How can a small protein grip a surface where greasy side chains lie among charged groups and exposed backbone? It has to cover the nonpolar parts without leaving polar atoms stranded from both water and partners. That is the problem posed by this largely helical site on NolR, a nodulation-like protein from Rhizobium. All structures and binding outcomes here come from computer prediction, and none has been measured.

The target sequence is: MNNQSSAAPSPETNAFDNEANFLSAMGNAKRLHILHLLAEGEMSVSVLADEVGLSQSSTSQHLAILREQELVQTRRAAQTIYYSLQSAAATAMLDTLAEIFGWHPRSPVERVRAVGA

The starting design, a 93-residue minibinder, is: SNDENFKIGLAFLLLGLTLIRKRLAAAGGEGAEFAEELSKIRDKLVEAVKSGASREEIRSYIDEAGEVVSKTSEEAMEFFEIVVELFEKIANQ

The two are predicted to dock like this:
């Protein structure tokens, strides 16, 4: 039952609330770079931190923001937590970036061995 | 790089426009015309980035998009303003 006359000022009553939330979560160059890397496969926090040039604590903060908006998910294997991409919205952003840059953001062939470092 | 950050910021703007355009196309009628106008502006923005256009030229296309969005709904315009703010924040990193 919709309450059209409701004075609910929360962002959730705006037609674009979901879009605004995930754009804000992606709205950081480092978080977007993290999403690019995860589009190729799951990665641990330490690998992501090395790739984006941040400390592990800063990287974990960014991942928490992404996880809260369900843009990424986690899997535990022994002592390691792996992050992976979870969202069609993130894929759409990556497609838009590929169009704008006219490039492969990840260069998967040339950098496959280096991603493991 | 500053150029890379600028392009990343613009991608957020373009995605925001795509999200608005999808809602407009789904509404049909006059909404479909607005969606087409926004699609043309998207193409101008992409071409401007590829051709190395000035920040002033790119800003003019963003303003053009905002004018179109302002004719649709207050919710869409409010969202567009958030998208522009995200663009500026990322581009200045």
């Amino acid at each position: 039952m919709n309450n059209q006359s409701s004075a609910a000022p929360s962002p959730e009553t705006n037609a674009f609330d979901n879009e605004a939330n995930f754009l804000s979560a992606m709205g950081n160059a480092k978080r977007l770079h993290i999403l690019h890397l995860l589009a190729e496969g799951e990665m641990s926090v330490s690998v992501l931190a090395d790739e984006v040039g941040l400390s592990q604590s800063s990287t974990s903060q960014h991942l928490a923001i992404l996880r809260e908006q369900e843009l990424v998910q986690t899997r535990r294997a022994a002592q390691t937590i792996y992050y992976s991409l979870q969202s069609a919205a993130a894929t759409a952003m990556l497609d838009t970036l590929a169009e704008i840059f006219g490039w492969h953001p990840r260069s998967p062939v040339e950098r496959v061995r280096a991603v493991g470092a | 790089s500053n150029d890379e950050n600028f392009k990343i910021g613009l991608a957020f703007l373009l995605l925001g426009l795509t999200l608005i355009r999808k809602r407009l196309a789904a509404a049909g009628g006059e909404g479909a015309e607005f969606a087409e106008e926004l699609s043309k502006i998207r193409d101008k923005l992409v071409e401007a980035v590829k051709s190395g256009a000035s920040r002033e030229e790119i800003r003019s296309y963003i303003d053009e998009a905002g004018e179109v969005v302002s004719k649709t709904s207050e919710e869409a315009m409010e969202f567009f303003e958030i998208v522009v703010e995200l663009f500026e924040k990322i581009a200045n990193q």

Every change is made to the binder, and each design is built from and compared with the running best, initially the starting design.

What follows from combining E4I, K89N and Q93F? In the binder, E4 in helix 1 grazes target F101, K89 in helix 4 grazes target G27, and the terminal Q93 grazes target A29. Predicted affinity is lower, and the design is dropped. No reliable placement on the target emerges, so neither the new contacts nor the responsible change can be identified.

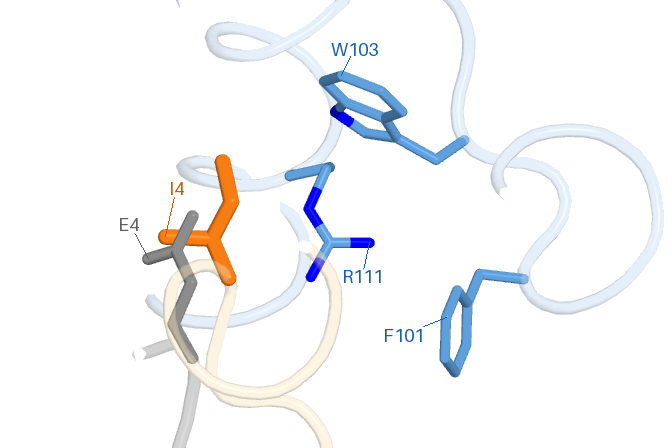
E4I near target F101, W103 and R111, with the old side chain gray, the new one orange and target residues blue. The close-ups each come from a single predicted structure, whose polar contacts are dashed; the description keeps to bonds found in a majority of the models.

How does the binder respond to L10E, F79Q and V83L? F79 in helix 4 lies against target F16, E19, A20 and L23, while L10 only brushes target I100 and V83 brushes target L23. The set is predicted to weaken binding greatly, leaving the binding geometry uncertain. Exchanging a well-surrounded aromatic ring for a polar amide is a plausible cause, although the other changes could contribute.

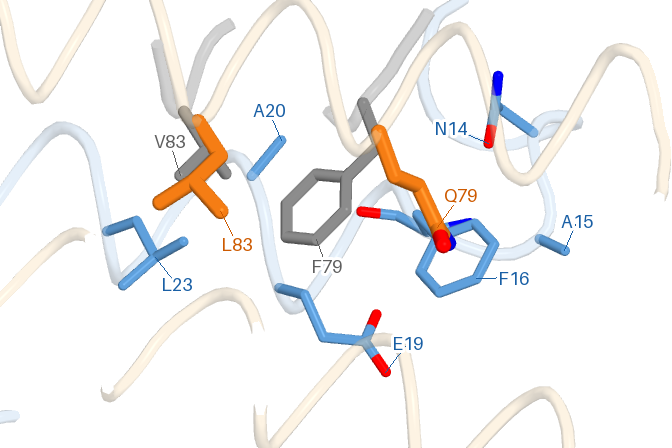
F79Q and V83L, overlaid on the earlier design's pose, with target F16, E19, A20 and L23.

What does R23I do alone? Binder R23 in helix 1 forms a salt bridge with target E19, hydrogen-bonds to the backbone of A15, and rests on A15 and F16. Predicted affinity is much lower, with no dependable model of the complex. Isoleucine can offer nonpolar contact but neither charge nor a side-chain hydrogen bond, so arginine's polar tip and long reach probably matter.

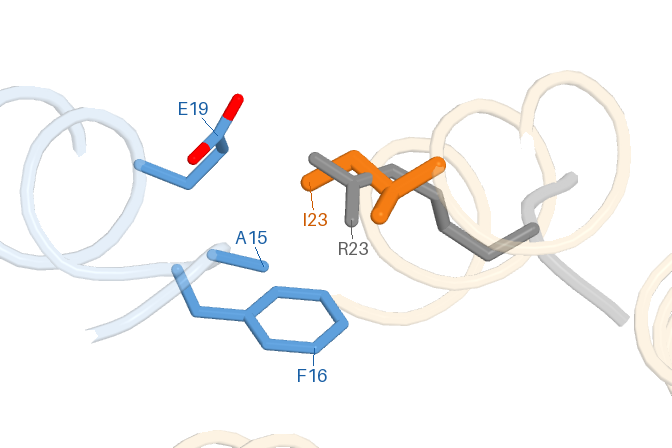
R23I beside target A15, F16 and E19.

And L19T, one turn back along that helix? The leucine contacts target E19, F22 and L23. Predicted affinity is essentially unchanged, and the running best stays. Threonine keeps target E19 and meets F16 while giving up F22 and L23, suggesting that this position tolerates a smaller, partly polar side chain.

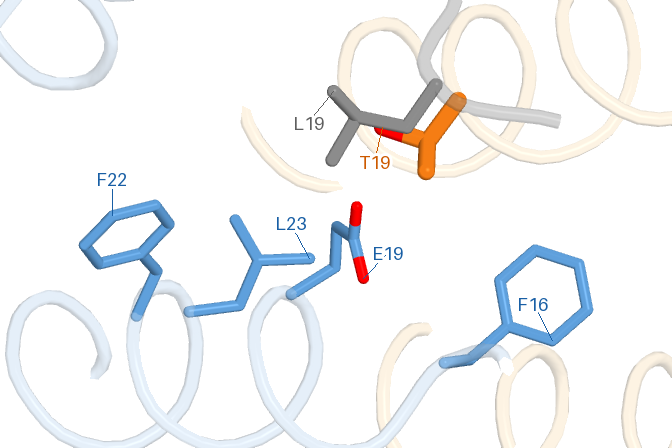
L19T among target F16, E19, F22 and L23.

What happens with E75K, L86N and Q93N? In helix 4, L86 sits against target L23 and G27, and E75 skims target F16; Q93 lightly meets target A29. These changes are predicted to weaken binding and are discarded. The model cannot settle on a bound arrangement. Asparagine may suit target L23 poorly, but the charge reversal and the shortened terminal side chain are not tested separately.

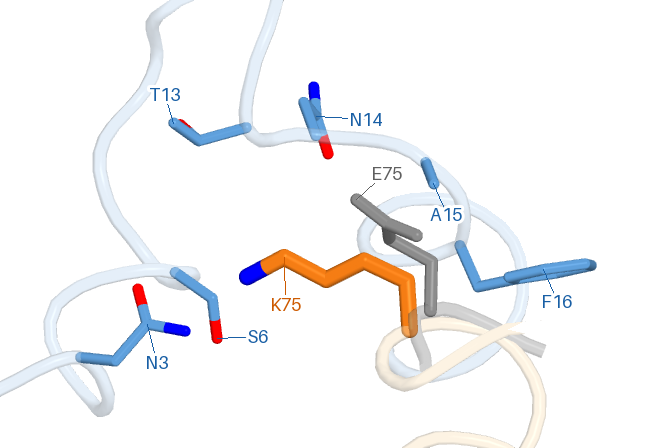
E75K near target T13, N14, A15 and F16.

What is the effect of removing a single carbon through I90V? Binder I90, near the end of helix 4, rests on target G27. The change is predicted to strengthen binding greatly, and this design becomes the running best. Valine retains the G27 contact. Elsewhere, binder L14 gains contact with target T96, binder E78 hydrogen-bonds to target N14, and binder K89 hydrogen-bonds to the target G27 backbone. Since glycine has no side chain, a smaller neighbour may let the helix settle closer to the target's backbone.

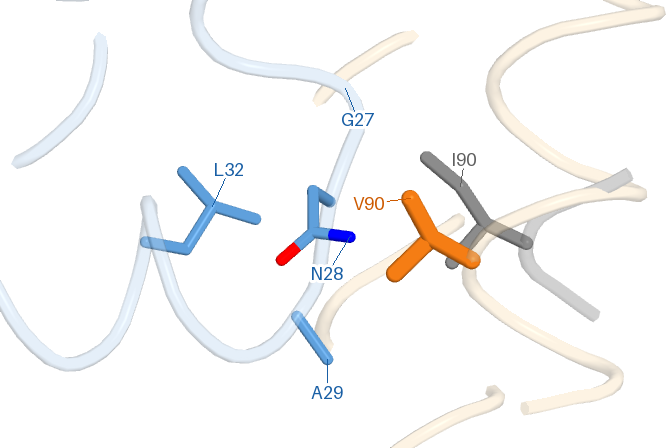
I90V beside target G27, N28, A29 and L32.

With V90 in place, how do E4Y and Q93T fare? Binder E4 now lies against target F101, and Q93 hydrogen-bonds to the backbone of target A29. Predicted affinity is lower, so neither is kept. Tyrosine still meets F101, but threonine only skims A29. The shorter side chain may be unable to reach its backbone partner, though the tyrosine could share the cost.

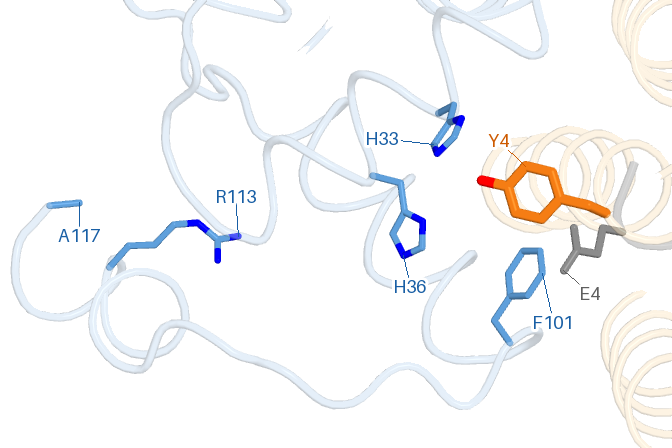
E4Y with target H33, H36, F101, R113 and A117.

What comes of A11Q? This small residue in helix 1 faces target L97. Glutamine is predicted to weaken binding sharply, and no trustworthy pose results. A methyl group fits where helices approach closely, whereas a longer, polar side chain probably crowds this nonpolar surface and finds no partner for its amide.

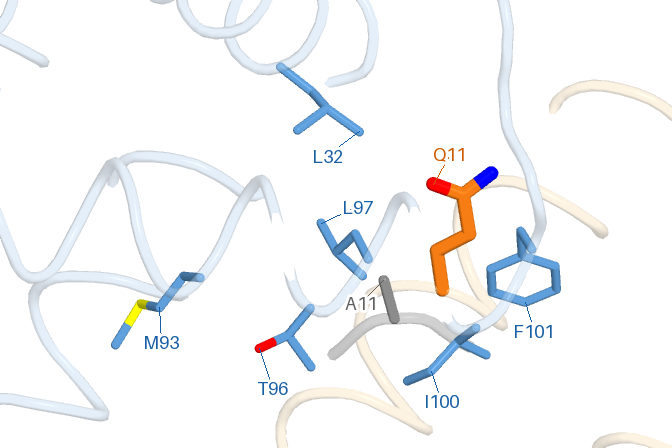
A11Q among target L32, M93, T96, L97, I100 and F101.

How do K7M, I20M and V46H act together? In helix 1, K7 contacts target I100 and F101, and I20 contacts target F16; V46 in helix 2 meets target E99. Predicted affinity falls a long way. M7 retains only F101, M20 retains F16, and H46 has no lasting target contact. Binder L14 also loses target T96, binder L15 loses target A92, and K89 loses its hydrogen bond to target G27. Such scattered losses suggest a shift of the whole binder, which cannot be pinned on one change.

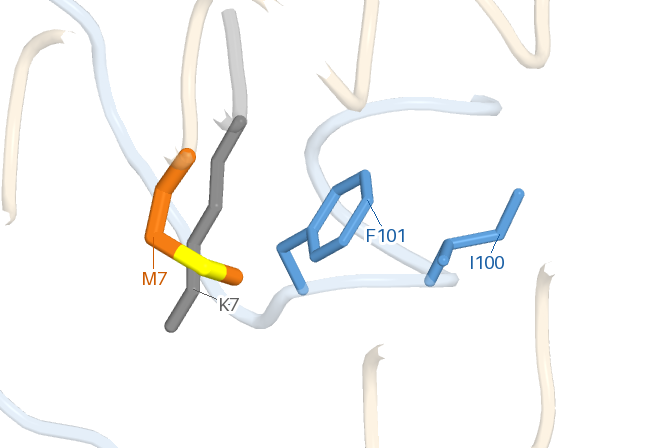
K7M beside target I100 and F101.

What about L45I in helix 2 with R55E in helix 3? Neither original residue has a steady contact with the target. The pair is predicted to strengthen binding, and both enter the running best. The new residues make no steady contact either, so the interface does not explain the gain. An effect on the binder's own packing or charge balance is possible.

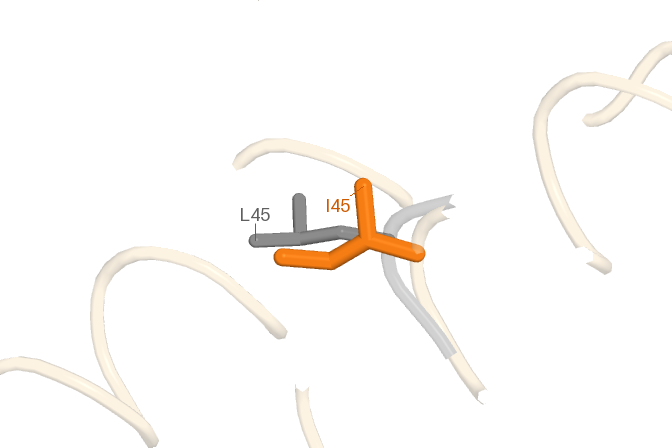
L45I, with no target residue close enough to be drawn.

Where do L14E, L19F and R42F lead? Binder L14 covers target T96 and I100, binder L19 meets target E19 and F22, and R42 in helix 2 forms a salt bridge with target E99. The result is a much lower predicted affinity. Binder E14 keeps only T96, F19 trades target F22 for L23, and F42 meets target F101 in place of the salt bridge. Binder A11 shifts from target T96 to M93, and L15 loses target A92. Both binder changes near the acidic E99 remove positive charge or add negative charge, which may hurt, but no change is isolated.

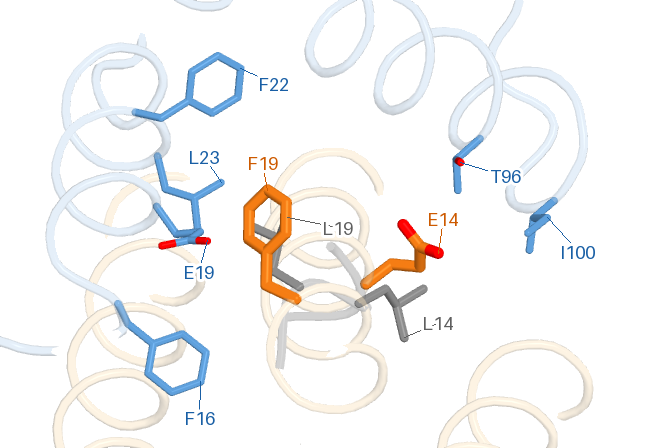
L19F and L14E with target F16, E19, F22, L23, T96 and I100.

What do L19I, V49I and L86I do as a group? Binder L19 contacts target E19 and F22, V49 in helix 2 just reaches target I100, and L86 contacts target L23 and S24. Predicted affinity is higher, and all three are carried forward. I19 adds target F16, I49 sits more fully on I100, and I86 keeps the same partners, while binder R23 loses its packing contact with target A15. These modest reshapings may improve the nonpolar fit, though the credit belongs to the set.

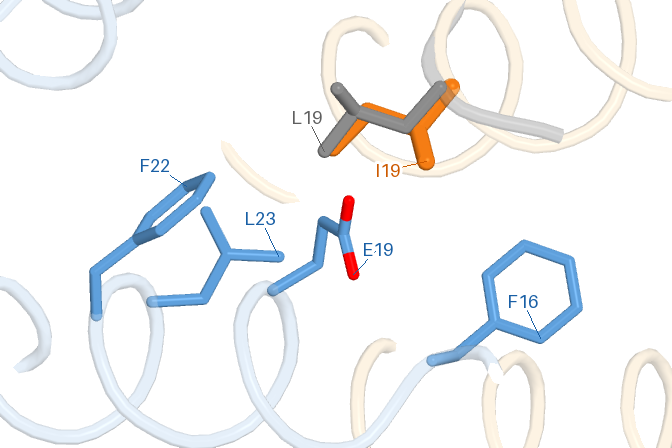
L19I among target F16, E19, F22 and L23.

What is the outcome of I86W? The isoleucine lies against target L23 and S24. Tryptophan is predicted to weaken binding severely, and the binder's position becomes uncertain. Leucine and isoleucine both fit here, so the large, rigid ring probably demands more room than the gap between the helices allows.

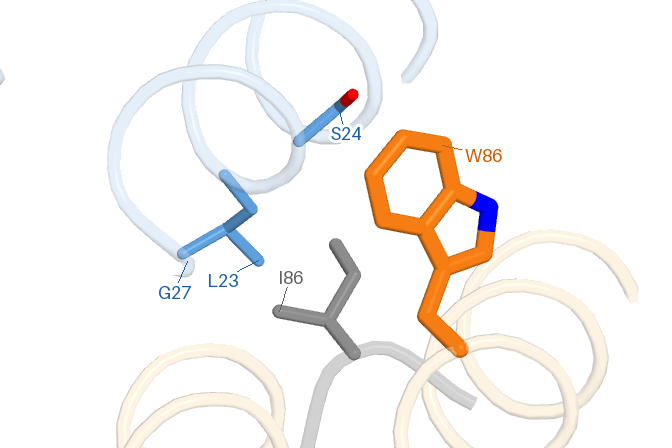
I86W beside target L23, S24 and G27.

How does a design with R23S, I49V and F79M compare? Binder R23 holds target E19 by a salt bridge, hydrogen-bonds to the A15 backbone and touches F16. I49 contacts target I100, and F79 spans target F16, E19, A20 and L23. Predicted affinity drops steeply. S23 keeps only F16, V49 still meets I100, M79 loses target L23, and binder I19 loses target F22. The missing polar links echo R23I and could explain much of the drop, although the other changes may add to it.

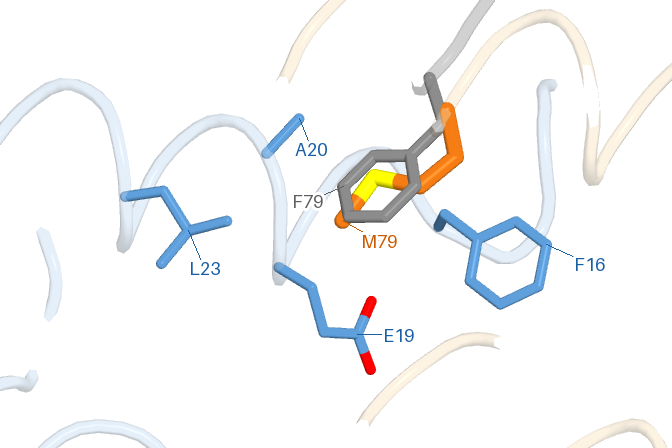
F79M with target F16, E19, A20 and L23.

What happens when F12H accompanies F79L? F12 in helix 1 nestles among target L23, M26, G27, L32 and M93, while F79 covers target F16, E19, A20 and L23. Together they are predicted to weaken binding greatly. H12 gains hydrogen bonds to the backbone of target M26 and G27, but both new residues lose target L23. Binder I20 and A76 also lose target F16, which binder E75 now touches. The new hydrogen bonds apparently cannot repay the lost nonpolar contact, though the two changes' shares are unknown.

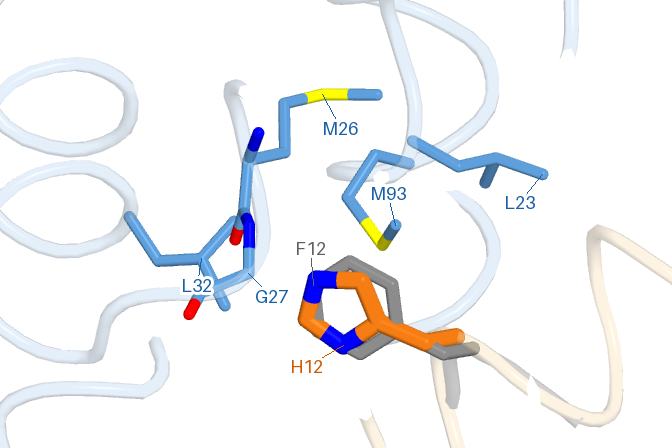
F12H among target L23, M26, G27, L32 and M93.

What results from T18Q and K50R? T18 in helix 1 has no steady target contact, and K50 in helix 2 only grazes target E99. Predicted affinity stays about level, and the running best is retained. Neither new residue holds a lasting contact, consistent with both positions lying outside the main interface.

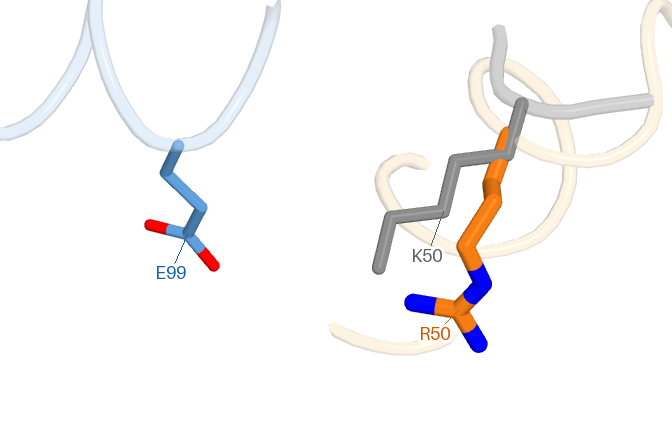
K50R near target E99.

What does A76D bring? This alanine in helix 4 rests on target F16. The change is predicted to weaken binding and is not kept. Aspartate only brushes F16, binder R23 loses both its salt bridge to target E19 and its hydrogen bond to the A15 backbone, and binder E75 no longer rests on target N14. A carboxylate is a poor match for a phenyl ring and may also disturb the nearby arginine.

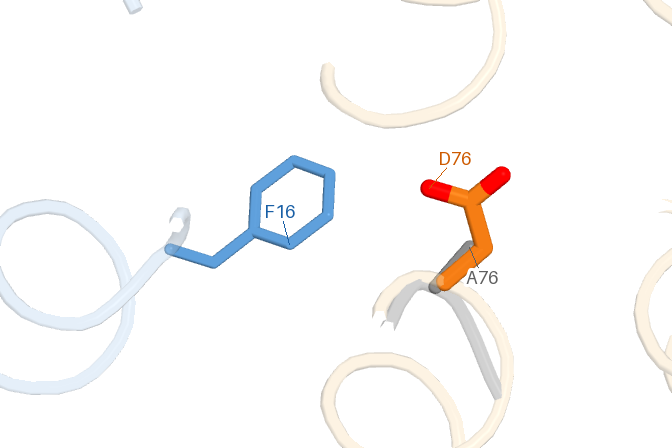
A76D beside target F16, with the old binder overlaid on the new pose.

The best design overall carries L19I, L45I, V49I, R55E, L86I and I90V. Its predicted affinity is much higher than the starting design's, and its interface is modelled with confidence.

Its sequence is: SNDENFKIGLAFLLLGLTIIRKRLAAAGGEGAEFAEELSKIRDKIVEAIKSGASEEEIRSYIDEAGEVVSKTSEEAMEFFEIVVEIFEKVANQ

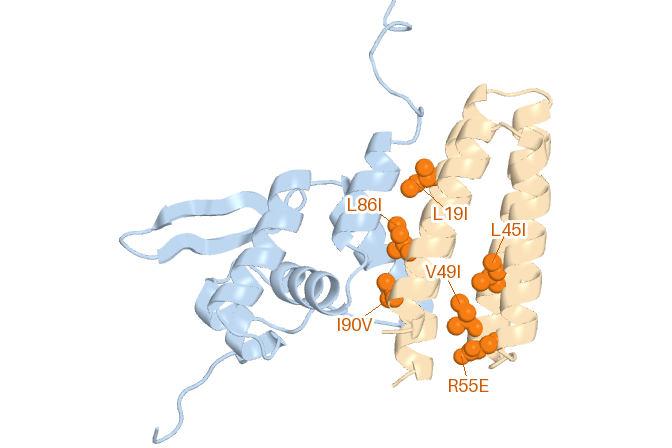
The whole final complex, with the target pale blue, the binder pale orange and side chains that differ from the start as orange spheres.

For this target, the predictions favor a closely fitted nonpolar face built mainly from binder helices 1 and 4. Binder F12 and F79 provide broad aromatic contact and both reach target L23, although their replacements appear only in combination with other changes. Medium aliphatic residues suit binder positions 14, 15, 49 and 86, which together cover target L23, A92, M93, T96 and I100; position 19 is more forgiving. Small nonpolar residues are favored at close approaches: A11 against target L97, A76 against target F16 and V90 against target G27.

Around that face, the predictions favor keeping binder R23 paired with target E19 and the A15 backbone. Binder R42, E78 and K89 add polar links to target E99, N14 and the G27 backbone, respectively, with less direct evidence for each. They argue against extra bulk at binder position 86, polar or charged replacements for the alanines at 11 and 76, and giving up aromatic contact merely to gain hydrogen bonds.